This worked example follows a minibinder designed against the PTS EIIA type-4 domain-containing protein from Caldithrix abyssi.

Target sequence: MAAIGIVITHGNLAREMIETTQKFVDAKKDMYVFSNQKEALATITHEVVCLCEEHRKSTVFIFTDLVGGSCWQAAFRVKKEHHDVKILGGVNLPMLISFAMNRERLKGDELLHKVLEDGQKAIRVIE
Starting binder sequence: MKNFSDEEAQKVISRFKSSSLYKELIEKGFDPKFLDKVFAHIEKMSSSPEEMSFIIDYALKLLLN

The predicted pose of the binder on its target:
């Protein structure tokens, strides 16, 4: 089964990133967004756990904006119940494009490494 | 929203299908039907042939990366 993606951020960041990703690849199917300013941390945690249970045959990827922040804390609490979730903090647009483009042909750690590498390679200093 | 002709879009797709970038993806085992879906999606979401070309180039390079 293809991996599913969950994006948890402050404000409207997750929604805007998914809308932009949609220009490149379908990011509306099997991708879910949450905002810590629209739902309490406990509510987000519960809803994501429900998604994990609904998609037990899929690996779940959780993207957060700030490592150690409340969005990351919600993801970490989900991982306590669902140990196989993959958590990526410091999400950027190339990570989401890479995930959406590759989630049907790559799985598990191979997908994780591809998404991480593509996100890291996209960060450039212009000399 | 697409704001250019189907003929213009097909010219863009044909150029990419003839490119070394596309050939490398095929050699790496990418399914041509999958790549056709990538082209179709980007065509639908692009507002110009120039934007479509930029987005396809980015997407194919990301796949190949």
């Amino acid at each position: 089964m293809a991996a599913i993606g969950i994006v948890i951020t402050h404000g409207n960041l997750a929604r805007e990133m998914i809308e932009t990703t949609q220009k490149f690849v379908d990011a509306k199917k099997d991708m879910y967004v949450f905002s810590n300013q629209k739902e309490a941390l406990a509510t987000i945690t519960h809803e994501v756990v429900c998604l994990c249970e609904e998609h037990r045959k899929s690996t779940v990827f959780i993207f957060t904006d700030l490592v150690g922040g409340s969005c990351w804390q919600a993801a970490f609490r989900v991982k306590k119940e669902h140990h196989d979730v993959k958590i990526l903090g410091g999400v950027n647009l190339p990570m989401l494009i890479s995930f959406a483009m590759n989630r049907e042909r790559l799985k598990g750690d191979e997908l994780l490494h591809k998404v991480l590498e593509d996100g890291q390679k996209a960060i450039r200093v212009i000399e | 929203m697409k704001n250019f002709s189907d003929e213009e879009a097909q010219k863009v797709i044909s150029r990419f299908k003839s490119s070394s970038l596309y050939k490398e993806l095929i050699e790496k085992g990418f399914d041509p039907k999958f790549l056709d879906k990538v082209f179709a999606h980007i065509e639908k979401m692009s507002s110009s042939p120039e934007e479509m070309s930029f987005i396809i180039d980015y997407a194919l390079k990301l796949l190949l990366n």

Every structure and every binding outcome below was computed, not measured, and any of them could be mistaken.

### Mutant 1: positions 41 and 63

Phenylalanine in place of His41 and asparagine in place of Leu63 in the binder, when compared with the template (here the starting design), were predicted to produce much looser binding. In the template, the side chain of His41, on helix 3, hydrogen-bonded to the backbone of the target's Gln22 and Asp26 and rested against Val25 and Asp26. Leu63, on helix 4, lay against the target's Met101. The mutant had no reliably modelled pose, so its new contacts could not be read. One likely factor is that phenylalanine cannot replace histidine's side-chain hydrogen bonds. The template stayed as it was.

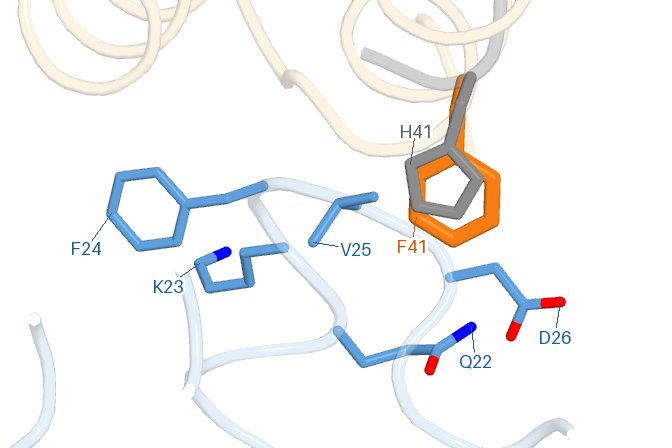
Phenylalanine in place of His41, with the old side chain in gray, the new one in orange and target residues Gln22, Lys23, Phe24, Val25 and Asp26 in blue. Here and below, any dashes link polar atoms that lie close in one sampled model; the text follows the consensus of the predictions, so the two can differ.

### Mutant 2: positions 41 and 62

Now, when it came to phenylalanine in place of His41 together with phenylalanine in place of Leu62, predicted binding to the target got much worse. Leu62, on helix 4, had sat against the target's Ile97, Ser98 and Asp118, while its backbone hydrogen-bonded to Lys114. Again the model settled on no dependable pose. The loss of histidine's polar contacts may have contributed, but the pair does not show how much either swap mattered. The template was kept.

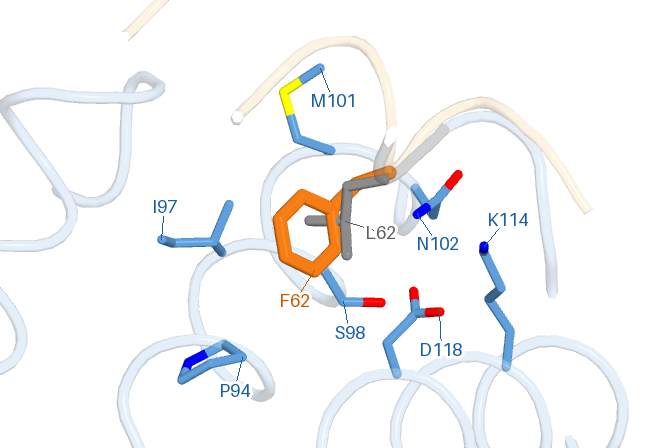
Phenylalanine in place of Leu62, near target residues Pro94, Ile97, Ser98, Met101, Asn102, Lys114 and Asp118.

### Mutant 3: positions 34, 41, 51 and 55

The next entry carried glutamine in place of Phe34, asparagine in place of His41, aspartate in place of Glu51 and leucine in place of Ile55; its predicted effect was strongly unfavorable for binding. Phe34 had only grazed the target's Met101. Glu51 had formed a salt bridge with the target's Lys23, and Ile55 had covered Lys23 and Phe24. No trustworthy pose emerged for the mutant. Asparagine is polar but smaller than histidine, so it may not have reached the same partners; with four swaps made at once, that remains a guess. The template did not change.

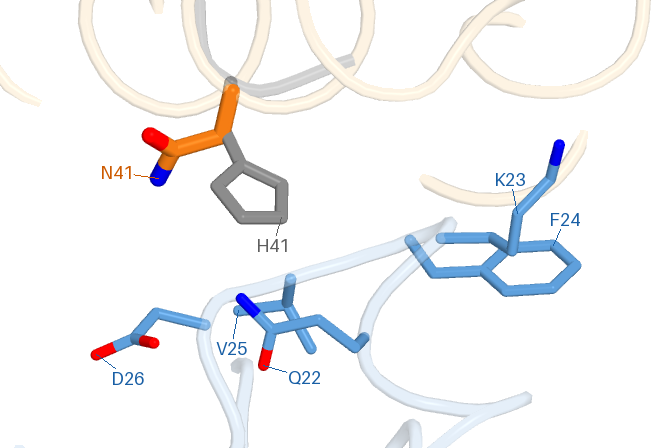
Asparagine in place of His41, laid onto the earlier design's pose, near target residues Gln22, Lys23, Phe24, Val25 and Asp26.

### Mutant 4: positions 45 and 59

Computed against the template: tryptophan in place of Met45 and leucine in place of Ala59, with a predicted outcome strongly negative for binding. Met45, on helix 3, had lain against the target's Gln22 and Lys23, its backbone hydrogen-bonding to Lys23. Ala59, on helix 4, had touched Met101. Both new side chains are larger than the old ones, so crowding is a plausible cause, though the uncertain pose could not confirm it. The template carried on unaltered.

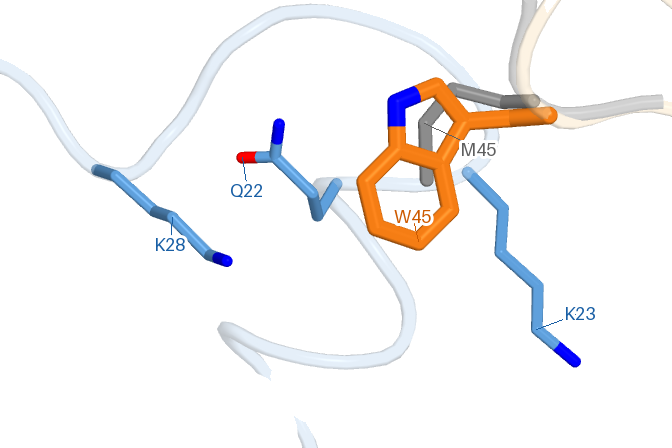
Tryptophan in place of Met45, near target residues Gln22, Lys23 and Lys28.

### Mutant 5: positions 34 and 65

Per the model, tryptophan in place of Phe34 and glutamine in place of Asn65 probably boosted affinity for the target. Trp34 made the same slight contact with Met101 that Phe34 had. At position 65, in the loop that ends the chain, glutamine preserved the backbone hydrogen bond to the target's Lys114 and the side-chain hydrogen bond to Asp118, and also rested against Asp118. Glutamine's extra length may explain that added contact. Both swaps were carried forward into a new template.

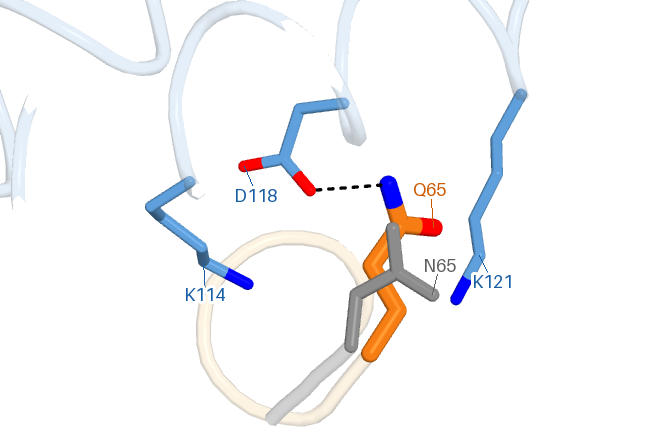
Glutamine in place of Asn65, near target residues Lys114, Asp118 and Lys121.

### Mutant 6: positions 30 and 51

Binding verdict for glutamate in place of Phe30 and lysine in place of Glu51 in the binder: greatly worsened, by prediction. Phe30, in a loop, had lain against the target's Arg105; Glu30 formed a salt bridge with that arginine instead. Lys51, however, lost the salt bridge to Lys23 and found no lasting partner, as might be expected when two positive charges face each other. Tyr58 gained Ile97, while Ile42 lost Phe24 and Ile55 lost Lys23. The template remained in place.

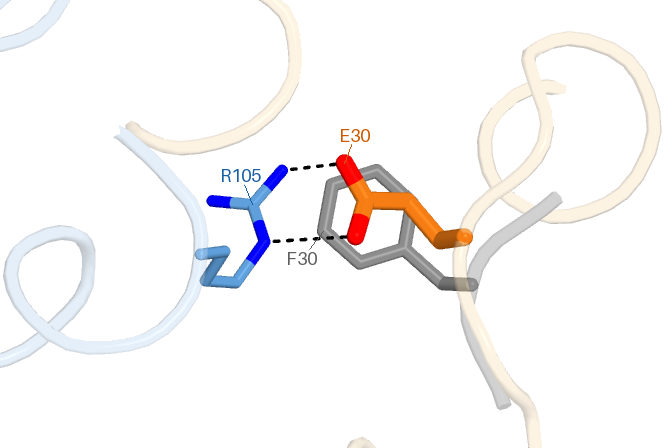
Glutamate in place of Phe30, near target residue Arg105.

### Mutant 7: positions 30 and 42

Aspartate in place of Phe30 and glutamate in place of Ile42 in the binder, when compared with the template, were predicted to produce much looser binding. Ile42, on helix 3, had covered the target's Phe24, a greasy partner for a greasy side chain. A charged glutamate would be expected to suit that neighbor poorly. The modelled pose was too uncertain to show what either new residue did, so the two effects cannot be separated. The template stood.

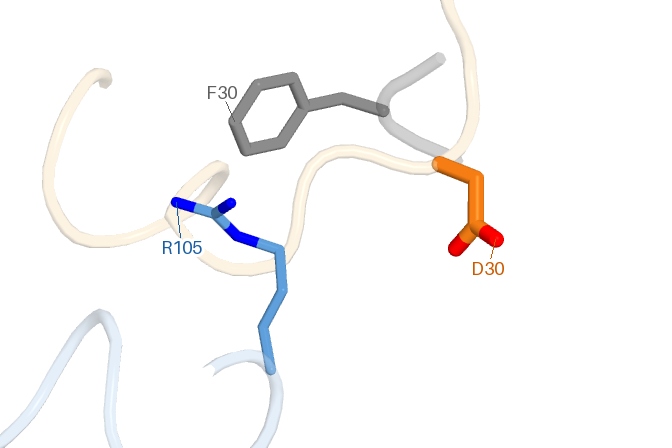
Aspartate in place of Phe30, laid onto the earlier design's pose, near target residue Arg105.

### Mutant 8: positions 55 and 62

When it came to leucine in place of Ile55 and glutamate in place of Leu62, predicted binding to the target got much worse. Ile55 had covered Lys23 and Phe24, and Leu62 had sat against Ile97, Ser98 and Asp118. Glutamate would bring a negative charge toward Asp118, a likely source of repulsion, but no firm pose was available to check this. Neither swap was kept.

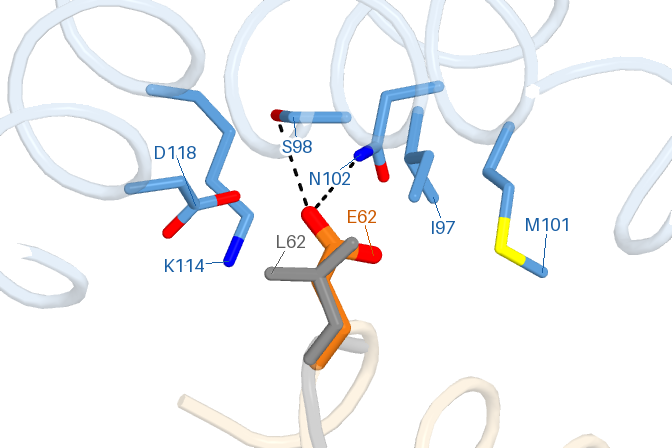
Glutamate in place of Leu62, near target residues Ile97, Ser98, Met101, Asn102, Lys114 and Asp118.

### Mutant 9: positions 30 and 63

The entry with leucine in place of Phe30 and glutamine in place of Leu63 had a predicted effect strongly unfavorable for binding. Leu30 lost the contact with Arg105, perhaps because it lacks an aromatic ring to lay against the arginine. Gln63 kept Met101 and added a hydrogen bond to the target's Asn102, yet this gain did not rescue the mutant. Gln65 also stopped resting against Asp118. The template was retained.

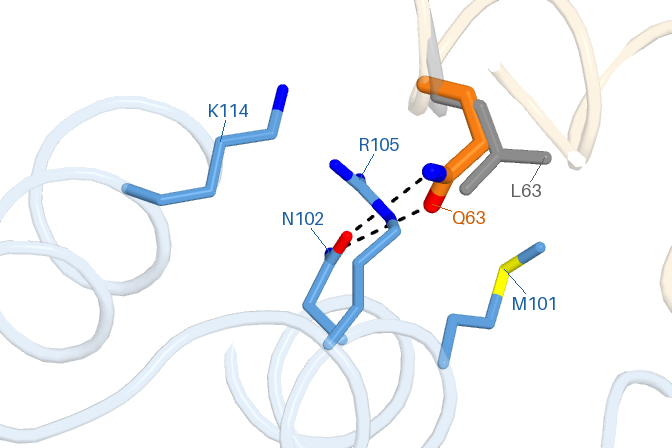
Glutamine in place of Leu63, near target residues Met101, Asn102, Arg105 and Lys114.

### Mutant 10: positions 51 and 65

Computed against the template: aspartate in place of Glu51 and aspartate in place of Gln65, with a predicted outcome strongly negative for binding. Asp51 kept the negative charge but lost the salt bridge to Lys23, perhaps because its side chain is shorter. Asp65 gained a salt bridge with the target's Lys121, but it also placed its charge close to Asp118, where like charges should repel. The hydrogen bonds Gln65 had made to Lys114 and Asp118 were gone. The template held.

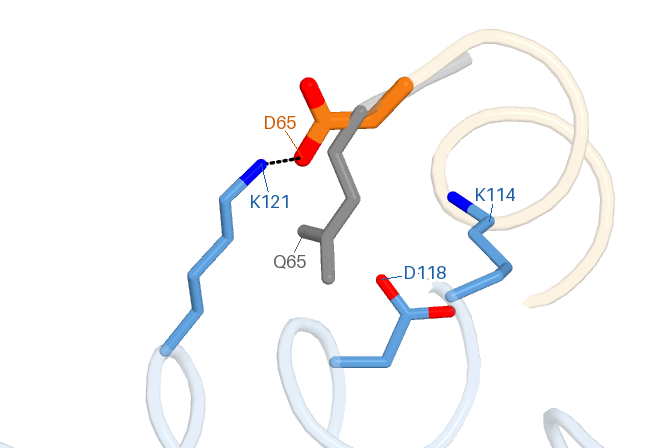
Aspartate in place of Gln65, near target residues Lys114, Asp118 and Lys121.

### Mutant 11: positions 38 and 55

Per the model, glutamine in place of Val38 and alanine in place of Ile55 probably boosted affinity for the target. On helix 3, Val38 had only brushed Met101, and Gln38 only brushed Val25. On helix 4, Ala55 gave up Lys23 but still touched Phe24, and neighboring Phe54 now reached Phe24 too. The smaller alanine may have made room for that ring. Both swaps joined the template.

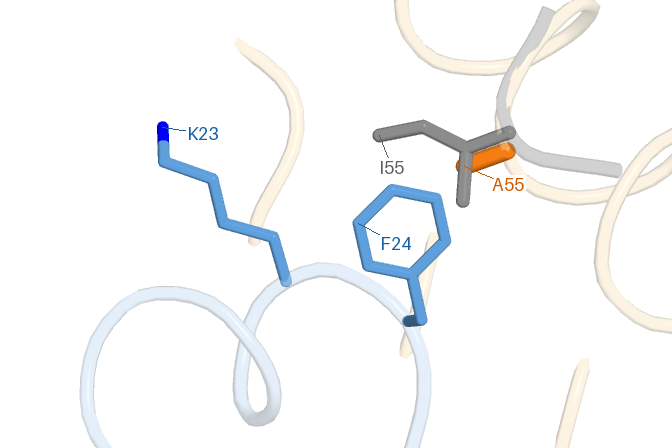
Alanine in place of Ile55, near target residues Lys23 and Phe24.

### Mutant 12: positions 42 and 62

Binding verdict for aspartate in place of Ile42 and tyrosine in place of Leu62 in the binder: greatly worsened, by prediction. Asp42 merely skimmed Lys23 and Phe24, and a charged group is a poor match for a phenylalanine. Tyr62 kept its predecessor's contacts and added Pro94, with a further backbone hydrogen bond to Asn102. Gln38 and Ala59 also gained contacts, but Gln65 lost its hydrogen bonds to Lys114 and Asp118. The template was unchanged.

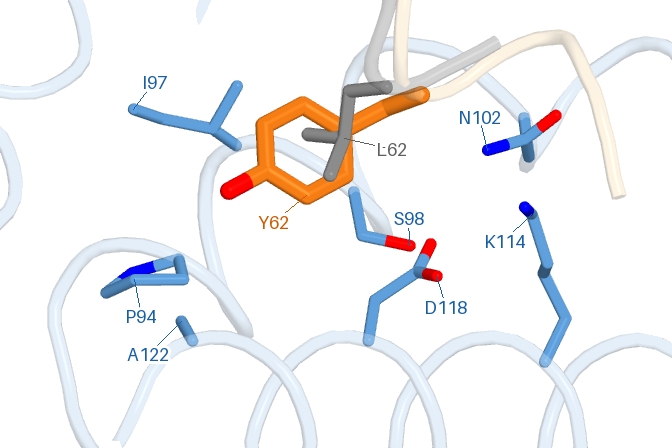
Tyrosine in place of Leu62, near target residues Pro94, Ile97, Ser98, Asn102, Lys114, Asp118 and Ala122.

### Mutant 13: positions 18 and 47

Lysine in place of Ser18 and aspartate in place of Ser47 in the binder, when compared with the template, were predicted to produce roughly equivalent binding. Neither serine had a lasting contact with the target, and Lys18 found none. Asp47, in the loop before helix 4, formed a salt bridge with Lys23. Glu51 already paired with that lysine, which may be why a second negative charge added little. The template was not replaced.

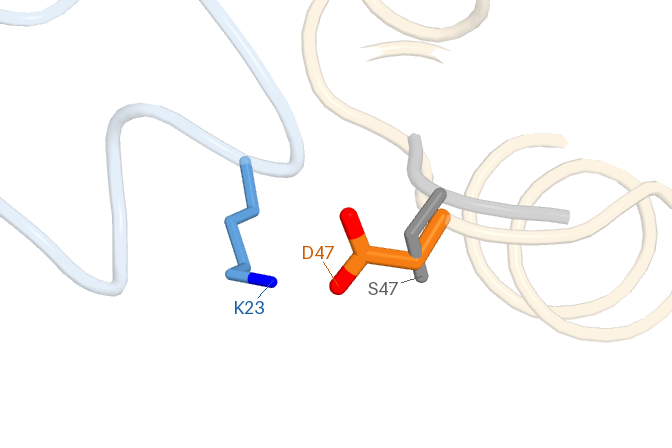
Aspartate in place of Ser47, near target residue Lys23.

### Mutant 14: positions 62 and 65

When it came to tyrosine in place of Leu62 and tryptophan in place of Gln65, predicted binding to the target stayed about where it was. Tyr62 kept its predecessor's contacts and added a backbone hydrogen bond to Asn102. Trp65 lay against Lys114 but lost the hydrogen bonds to Lys114 and Asp118. Leu64 now made a backbone hydrogen bond to Lys114, and Ala59 reached Phe24. Gains and losses may simply have offset each other. The template continued without these swaps.

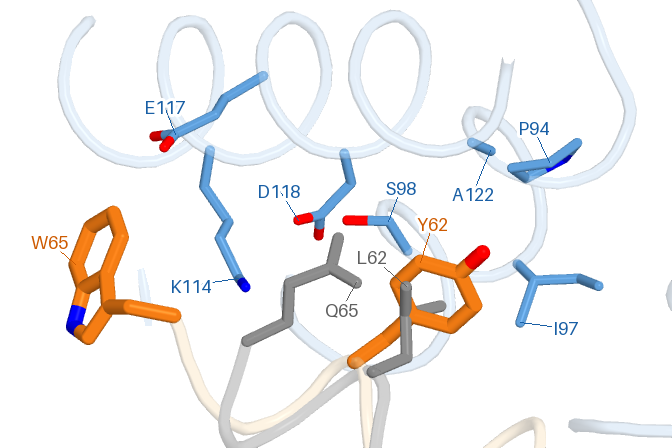
Tyrosine in place of Leu62 and tryptophan in place of Gln65, near target residues Pro94, Ile97, Ser98, Lys114, Glu117, Asp118 and Ala122.

### Mutant 15: positions 2, 45, 47 and 50

The entry with arginine in place of Lys2, asparagine in place of Met45, aspartate in place of Ser47 and alanine in place of Glu50 had a predicted effect favorable for binding. Asn45 gave up the side-chain contacts with Gln22 and Lys23, but its backbone hydrogen-bonded to Lys23. Asp47 came only marginally near that lysine, and positions 2 and 50 touched nothing before or after. The contacts do not clearly explain the gain. All four swaps entered the template together.

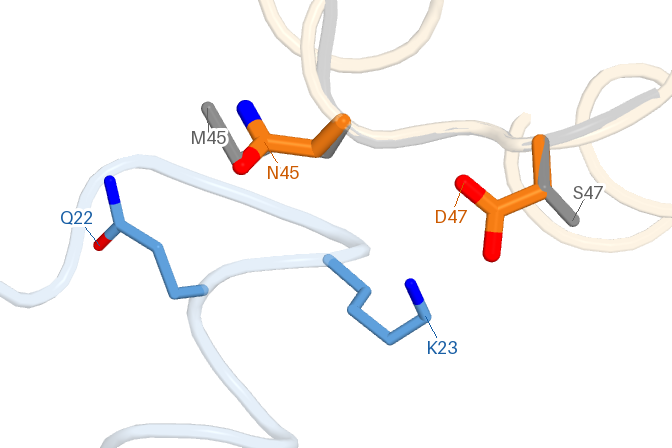
Asparagine in place of Met45 and aspartate in place of Ser47, near target residues Gln22 and Lys23.

### Mutant 16: positions 30 and 63

Computed against the template: valine in place of Phe30 and threonine in place of Leu63, with a predicted outcome negative for binding. Val30 lost Arg105, again consistent with a role for the aromatic ring. Thr63 still touched Met101. Leu62 gained a backbone hydrogen bond to Asn102, but Gln65 lost its contacts with Asp118. The template was left alone.

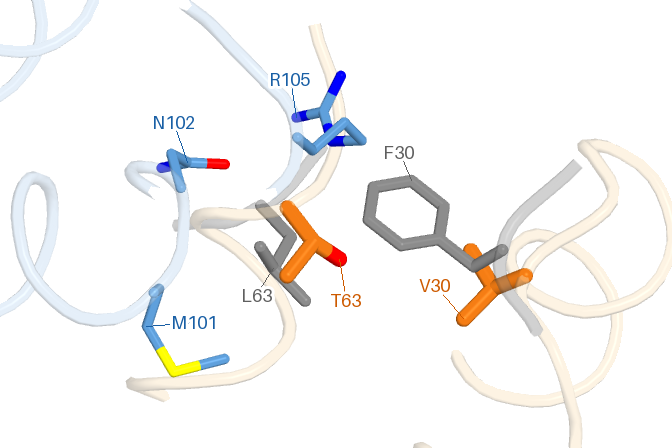
Threonine in place of Leu63 and valine in place of Phe30, near target residues Met101, Asn102 and Arg105.

### Mutant 17: positions 57 and 59

Per the model, threonine in place of Asp57 and valine in place of Ala59 probably did little to alter affinity for the target. Position 57 had no lasting contact either way. Val59 kept Met101 and added Phe24, as a slightly larger greasy side chain might, while His41 lost its contact with Gln22. The template again stayed the same.

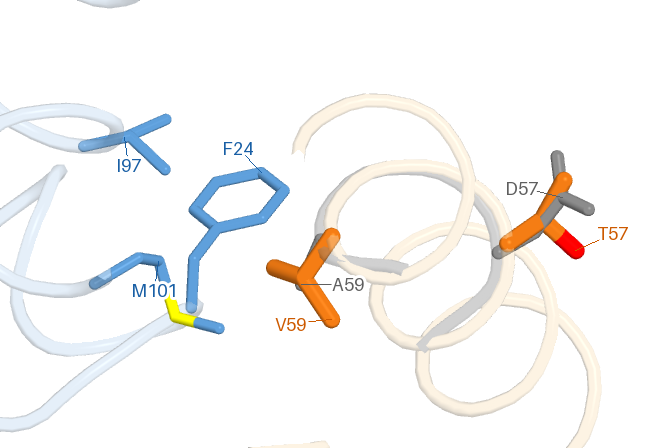
Valine in place of Ala59 and threonine in place of Asp57, near target residues Phe24, Ile97 and Met101.

### The resulting design

The overall best was therefore the template from mutant 15, combining the swaps of mutants 5, 11 and 15. It was predicted to bind far better than the starting design.

Final binder sequence: MRNFSDEEAQKVISRFKSSSLYKELIEKGFDPKWLDKQFAHIEKNSDSPAEMSFAIDYALKLLLQ

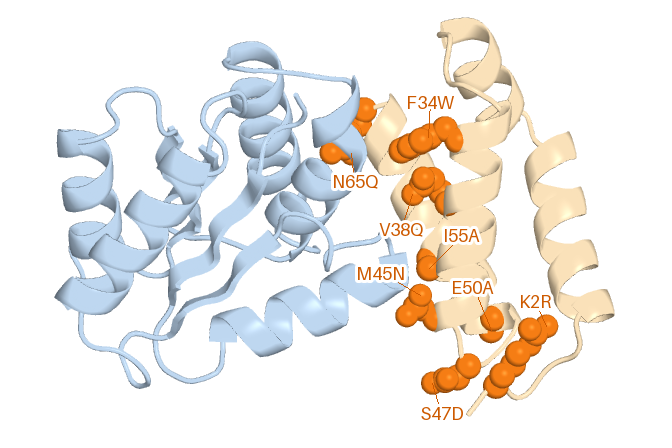
The whole final complex, with the target in pale blue, the binder in pale orange and the side chains that differ from the start as orange spheres.

### What this target wants from a binder

The predictions favor a greasy patch on helices 3 and 4 that covers the target's Phe24, Ile97 and Met101. Ile42 should stay greasy, since both acidic replacements accompanied large losses. Small residues suited positions 55 and 59: alanine at 55 arrived with a gain, and valine at 59 was tolerated, whereas leucine at either appeared only in failed mutants. Position 62 accepted leucine or, in one pairing, tyrosine.

Around this patch, the predictions favor polar partners. His41 is best kept for the target's Gln22, Val25 and Asp26, and Glu51 for Lys23. Glutamine at 65 suits Lys114 and Asp118, while aspartate there risks repulsion. Phe30 is best left aromatic against Arg105, as acidic and aliphatic replacements all coincided with losses. Because every mutant combined swaps, these remain leanings, not isolated effects.